Interviewer: The target is a phage protein from Paenibacillaceae: MSDFTVIFTDDTELAEHEAVNKGYRNDVFVKIQEDYYNLKVYDIVRLKQDFESEVEAYGYYSVEPNLVLVTEVSTDNVMKIIAQLYEDGYFHHLKPVDKKIFDLV

The starting nanobody, numbered sequentially like the target, is: EVQLQASGGGLVQAGGSLRLSCAASRSISRALLMGWYRQAPGKQRELVASILSSDKTKYPDSVKGRFAISRDNAENTVYLQMNSLKPEDTAVYYCNTIWSGNREFWGQGTQVTVSS

The predicted pose of the binder on its target:
């Protein structure tokens, strides 16, 4: 998809291995024109763990608009899913990150 | 809403060390980034350390090699180890979290004073 760029702020093989094992990464950014969008990517096993932990500690789990649930948090799968999200108009409904925050990651 | 409580500041001699702590009211594993900033009188607030959920860290050149950020997800706490302190490190130190790309939460500051 020629009109977007996917950026992992930690793009090492170790970071991918850890993301797959932990079922989560939040260093995923999609650049569309001059805007950046952040995604929080979960597999279902990790999302269930975080849900149970948050509910036990705080009574609820708040779902953010940029949470994307996938079968595996691998680079190839995340790339494929982002391309589908782009075609579906998903990013039109997501608020881009503040530009200063991208510079920090 | 995430509440942050920074502590551990104080007066220390040049060449000394301090360890700052930042306790969070929510799980920090969901945060995009945890960071430490400092602000000296008459200066703009500046980042001195950041840590991503992947444990990737960043430091400006002024503190690289002397400061180390770490976190303990079980305790919901982020630490800043400051070694080889210099008088120019004197500032109020703040922790923050970037929860999502457009939401920041800040802790109250803790004063660090480095005397010659």
């Amino acid at each position: 998809m020629s009109d977007f760029t996917v950026i992992f702020t930690d793009d090492t093989e170790l970071a991918e291995h850890e993301a797959v094992n932990k079922g989560y990464r939040n260093d995923v950014f999609v650049k569309i024109q001059e805007d950046y969008y952040n995604l929080k990517v979960y597999d279902i096993v990790r999302l269930k763990q975080d849900f149970e932990s948050e509910v036990e500690a705080y009574g609820y789990y708040s779902v953010e608009p940029n949470l994307v649930l996938v079968t595996e948090v691998s680079t190839d799968n995340v790339m494929k899913i982002i391309a589908q999200l782009y075609e579906d108009g998903y990013f039109h409904h997501l608020k881009p990150v503040d530009k200063k925050i991208f510079d920090l990651v | 809403e995430v509440q942050l409580q920074a502590s551990g500041g104080g007066l220390v001699q040049a060449g000394g060390s301090l360890r700052l702590s930042c306790a969070a009211s929510r799980s920090i594993s969901r945060a995009l980034l945890m960071g430490w900033y400092r602000q000296a009188p008459g200066k703009q607030r500046e980042l001195v350390a950041s840590i991503l959920s992947s444990d990737k860290t960043k430091y400006p050149d002024s503190v690289k090699g002397r400061f180390a950020i770490s976190r303990d997800n079980a305790e919901n706490t982020v630490y800043l180890q400051m070694n080889s302190l210099k008088p120019e490190d004197t500032a109020v130190y703040y922790c923050n979290t970037i929860w999502s790309g457009n939401r920041e939460f800040w802790g109250q500051g803790t004063q660090v004073t480095v005397s010659s």

All structures here come from models, and effects on binding are predicted from those interfaces rather than measured.

What does L32P do? This CDR1 leucine rests against target N26, F29 and V105.

Designer: The design ranks far lower, with no reliable pose. Proline probably loses leucine's reach and constrains the loop's backbone.

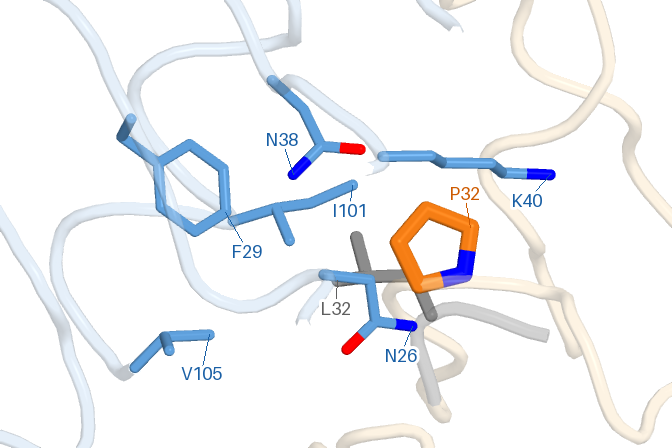
L32P near target N26, F29 and V105, with the old side chain gray, the new one orange and target residues blue. The close-ups each come from a single predicted structure, whose polar contacts are dashed; the text counts only contacts that most of the models share.

Interviewer: And L32K, at the same spot?

Designer: Predicted affinity decreases sharply, and the binder's placement is uncertain. A charge likely suits this partly nonpolar patch poorly.

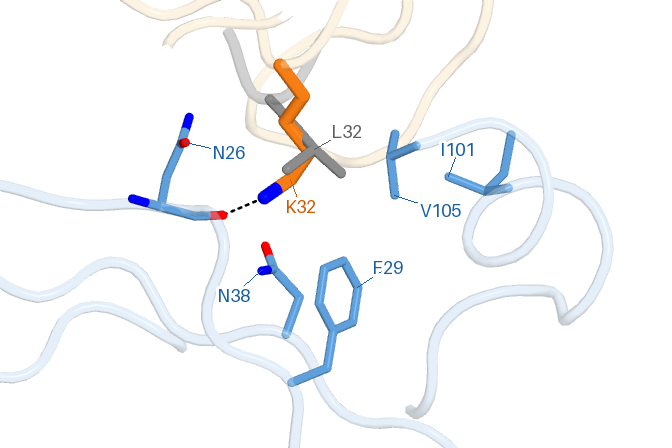
L32K with target N26, F29 and V105.

Interviewer: L32I+D55G swaps that leucine for its isomer and removes a CDR2 aspartate with no stable target contact.

Designer: It ranks lower, again without a trustworthy pose. Isoleucine's branch near the backbone may fit badly, but D55G could also be responsible.

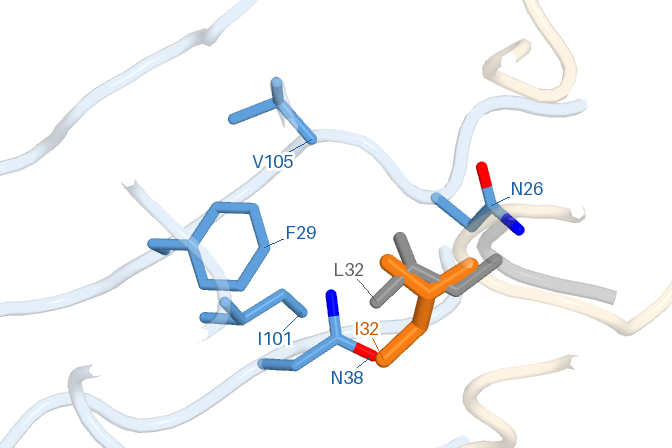
L32I with target N26, F29 and V105.

Interviewer: What about S27A? This CDR1 serine has a backbone hydrogen bond to target Y58.

Designer: Computed binding is essentially unchanged. Alanine only grazes target E54 and Y58, while binder R30 trades one hydrogen bond for another. The serine seems dispensable.

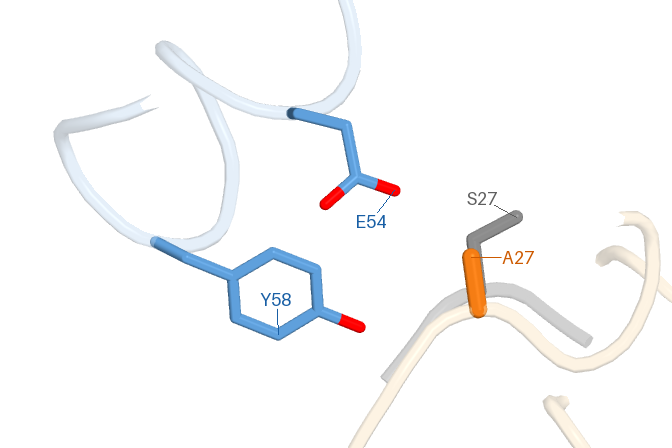
S27A with target E54 and Y58.

Interviewer: L32Q puts an amide where leucine meets target N26, F29 and V105.

Designer: The calculation strongly disfavors it and finds no dependable pose. Even uncharged polarity appears a poor substitute for leucine's packing.

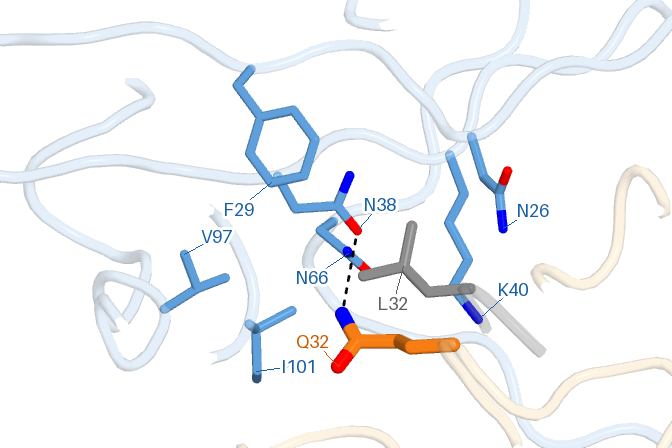
L32Q with target N26, F29 and N38.

Interviewer: How about G101D in CDR3? The glycine skims target N38, V97, D98 and I101.

Designer: It ranks about level with the template. Aspartate just brushes target K95. Gains and losses elsewhere may cancel: binder R30, for instance, loses its salt bridge to target E54 as binder S27 gains a hydrogen bond there.

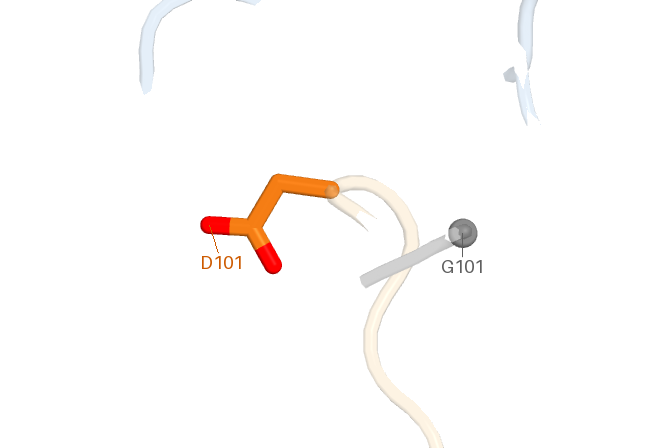
G101D, with the old binder laid onto the new pose and no target residue close enough to draw.

Interviewer: Next is L33R+I98F. L33 in CDR1 lies against target L104, and I98 in CDR3 against target I101.

Designer: Predicted affinity increases, and this becomes the template. R33 hydrogen-bonds to the backbone of target K100 and leans on target I101, while F98 spreads across target D98, K100 and I101. The pose shifts, bringing binder R30 to target Y24 and D50. The broader ring and added hydrogen bond may both help, but their contributions can't be separated.

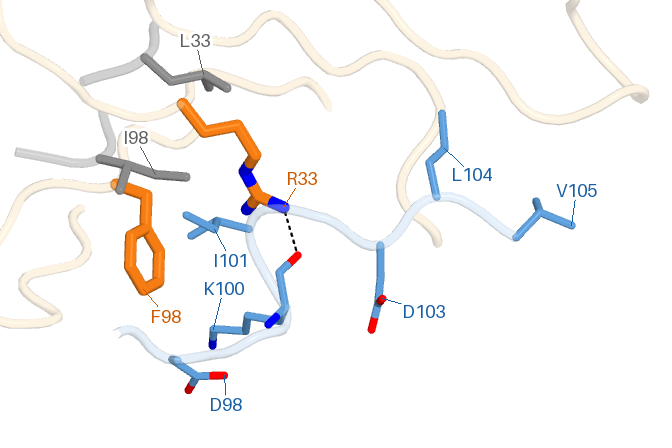
L33R+I98F with target D98, K100, I101 and L104.

Interviewer: And R30K in CDR1? The arginine now contacts target Y24, bonds through its backbone to N26, and forms salt bridges with D50 and E54.

Designer: It ranks higher and is carried forward. Lysine keeps the target Y24, N26 and D50 contacts, but loses the E54 bridge and sits near the like charge of target R46. Those contacts don't explain the gain.

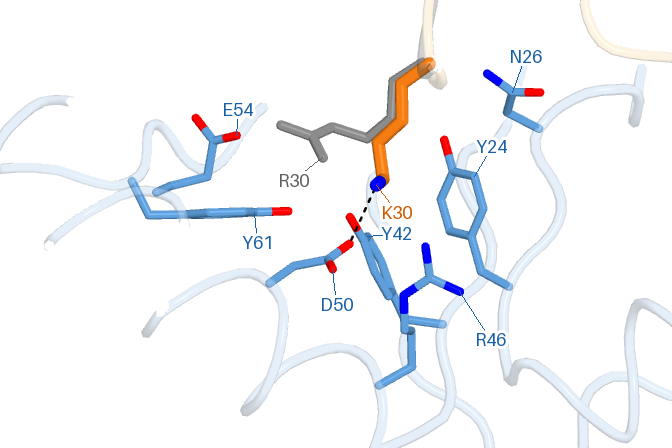
R30K with target Y24, N26, R46, D50 and E54.

Interviewer: What of S53T+F98L? S53 in CDR2 hydrogen-bonds to target N26, and F98 covers target D98, K100 and I101.

Designer: Computed binding goes down steeply. T53 keeps the bond and adds packing on target N26 and D27. L98 no longer reaches target D98, and binder S100 loses its bond to target N66. Losing the ring is a plausible cause, though threonine may contribute.

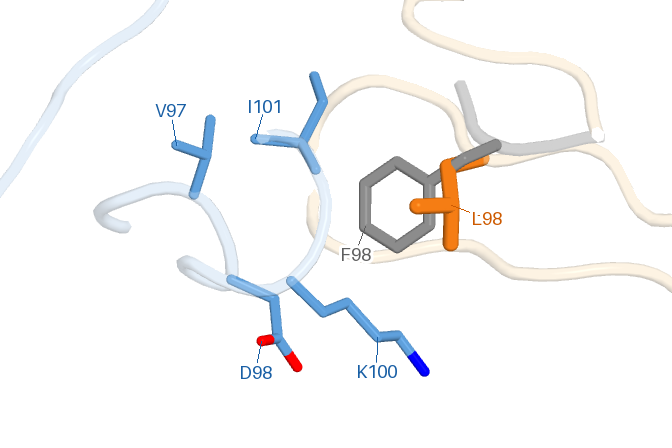
F98L with target V97, D98, K100 and I101.

Interviewer: W99D replaces a CDR3 tryptophan that has no consistent target contact in this template.

Designer: That is expected to reduce affinity. Aspartate makes no lasting contact either, but binder S100 loses its bonds to target E64 and N66, and binder E104 nears the like-charged target D98. The tryptophan may support the loop's shape.

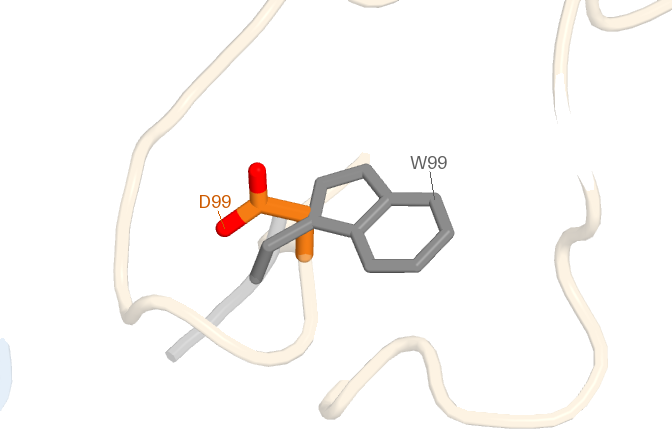
W99D, with no target residue close enough to draw.

Interviewer: Consider K30E+S100A. K30 contacts target Y24, N26 and D50, close to R46, while S100 in CDR3 hydrogen-bonds to target E64 and N66.

Designer: The pair ranks far lower and yields no convincing pose. Glutamate would face the negative target D50, and alanine lacks serine's hydroxyl. Either could account for it.

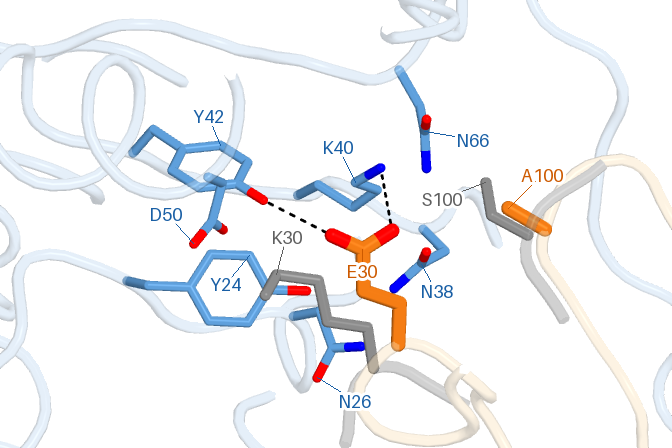
K30E+S100A with target Y24, N26, D50 and N66.

Interviewer: What happens with K58G? This CDR2 lysine presses against target L104.

Designer: Predicted affinity increases greatly, making this the new template. Glycine hardly meets target L104 and V105, so new contacts aren't the explanation. Removing a long, charged side chain may let these nonpolar residues settle against the binder.

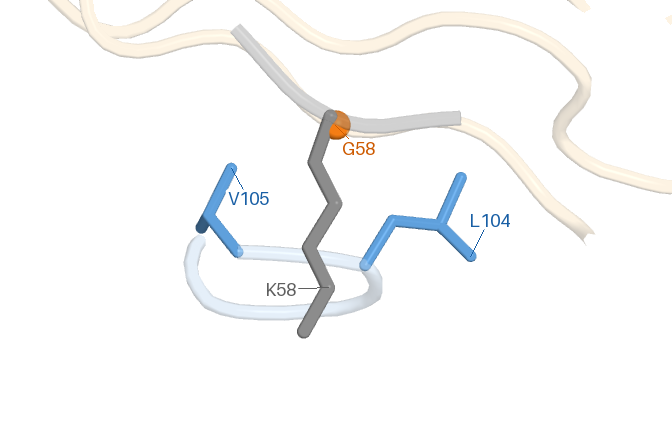
K58G with target L104 and V105.

Interviewer: And R26S, where the CDR1 arginine lies on target Y58?

Designer: The calculation disfavors it. Serine holds no steady contact, probably being too short to reach the tyrosine ring.

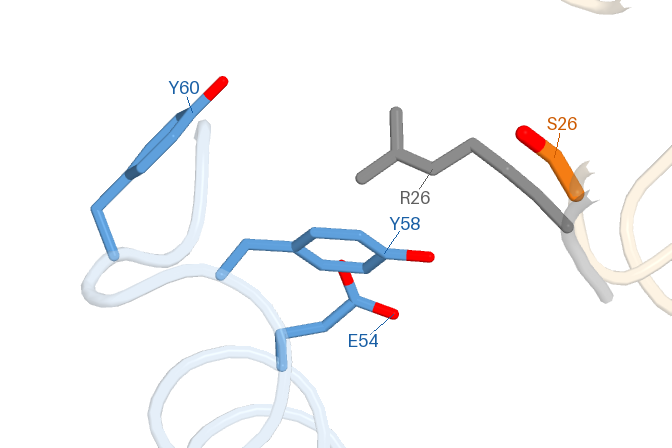
R26S with target E54, Y58 and Y60.

Interviewer: How does L32F fare? In this template the leucine sits against target N26 and N38.

Designer: Computed binding goes down. The ring reaches target N26, D27, F29 and I101, and CDR1 gains hydrogen bonds to target Y58 and Y60, but binder L52 and S54 let go of target T9. The extra bulk may displace CDR2.

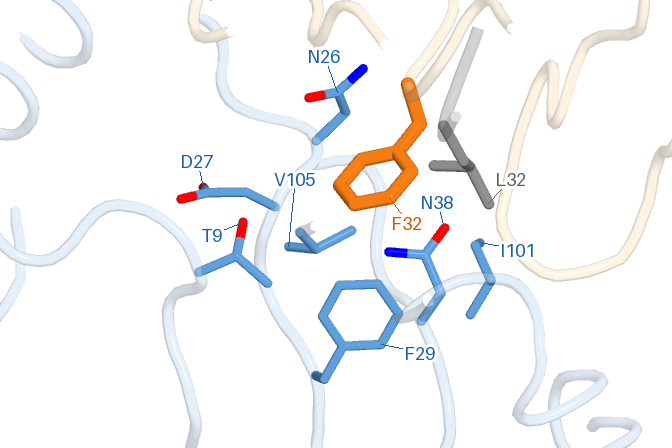
L32F with target T9, N26, D27, F29 and I101.

Interviewer: Y59F removes the hydroxyl from a CDR2 tyrosine that only grazes target L104.

Designer: The ranking hardly moves. Phenylalanine makes the same faint contact, so the hydroxyl seems to add little.

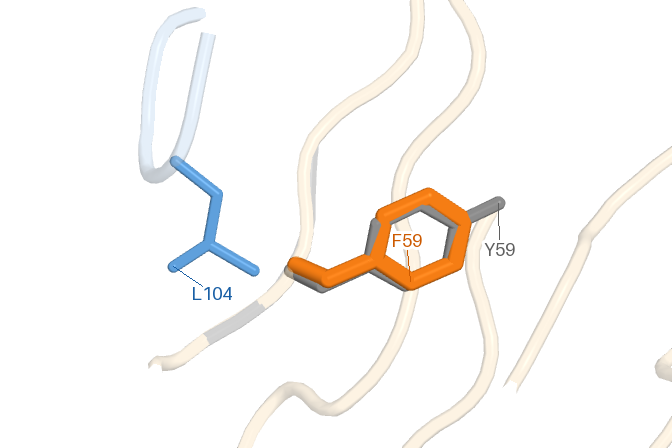
Y59F with target L104.

Interviewer: What about L32Y, in place of the leucine against target N26 and N38?

Designer: It is expected to reduce affinity substantially. Tyrosine hydrogen-bonds to target N38 and N66 and rests on K40. However, binder S54 loses target T9, and binder S100 loses target N66. The large polar ring apparently makes its bonds at the other loops' expense.

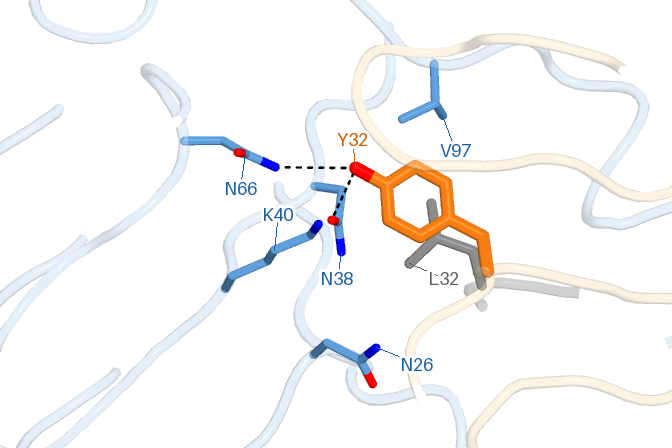
L32Y with target N26, N38, K40 and N66.

Interviewer: And S50T? This CDR2 serine lightly touches target I101, D103 and V105.

Designer: Predicted affinity stays about the same, so the template stands. Threonine skims target D103, L104 and V105, and binder R33 loses its bond to the backbone of target K100. That bond may therefore not be essential.

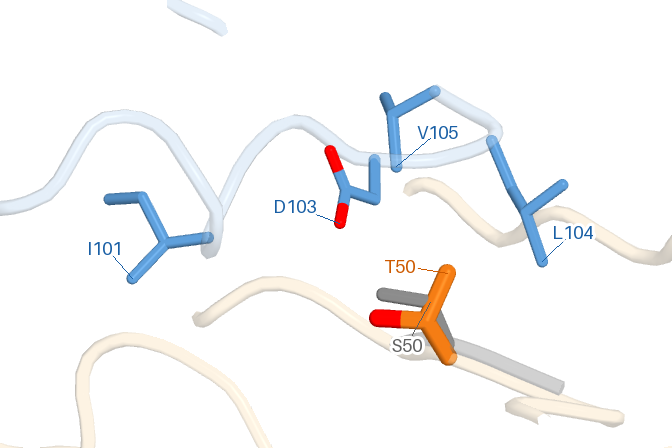
S50T with target I101, D103, L104 and V105.

Interviewer: Which design is best overall?

Designer: The one carrying R30K+L33R+K58G+I98F. It ranks far higher than the start, with a confidently modelled interface. Its sequence is: EVQLQASGGGLVQAGGSLRLSCAASRSISKALRMGWYRQAPGKQRELVASILSSDKTGYPDSVKGRFAISRDNAENTVYLQMNSLKPEDTAVYYCNTFWSGNREFWGQGTQVTVSS

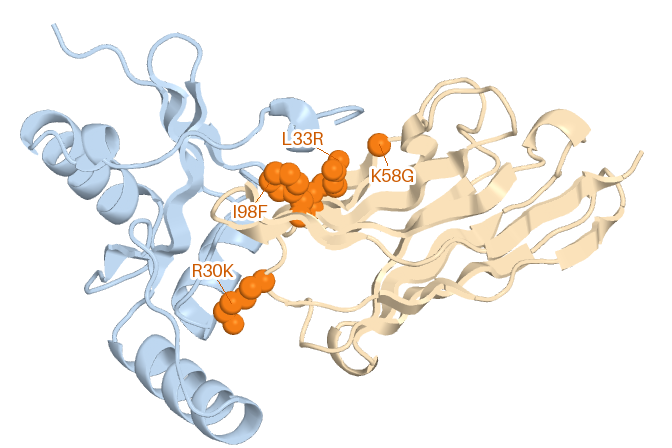
The final complex, with the target pale blue, the binder pale orange and side chains that differ from the start as orange spheres.

Interviewer: What does this target want from a binder?

Designer: In CDR1, the predictions favor leucine at 32, against target N26 and N38, where a medium-sized nonpolar side chain seems to fit best. They prefer lysine to arginine at 30, beside target D50, and arginine to serine at 26, on target Y58. R33 and F98 are favored as a pair on target K100 and I101, and glycine is strongly favored over lysine at 58, by the target's nonpolar tail.

The modelled interface also draws on binder S53 and S54, which hydrogen-bond to target N26 and T9, and S100, which bonds to target E64 and N66. Binder R103 and E104 form salt bridges with target E64 and K100, though neither is tested by mutation. Binder positions 27, 50, 59 and 101 tolerate the changes tried.

The predictions argue against proline, polar or aromatic residues at 32, aspartate at 99, and the pairs L32I+D55G, K30E+S100A and S53T+F98L. They favor keeping all three loops engaged over adding contacts at one position.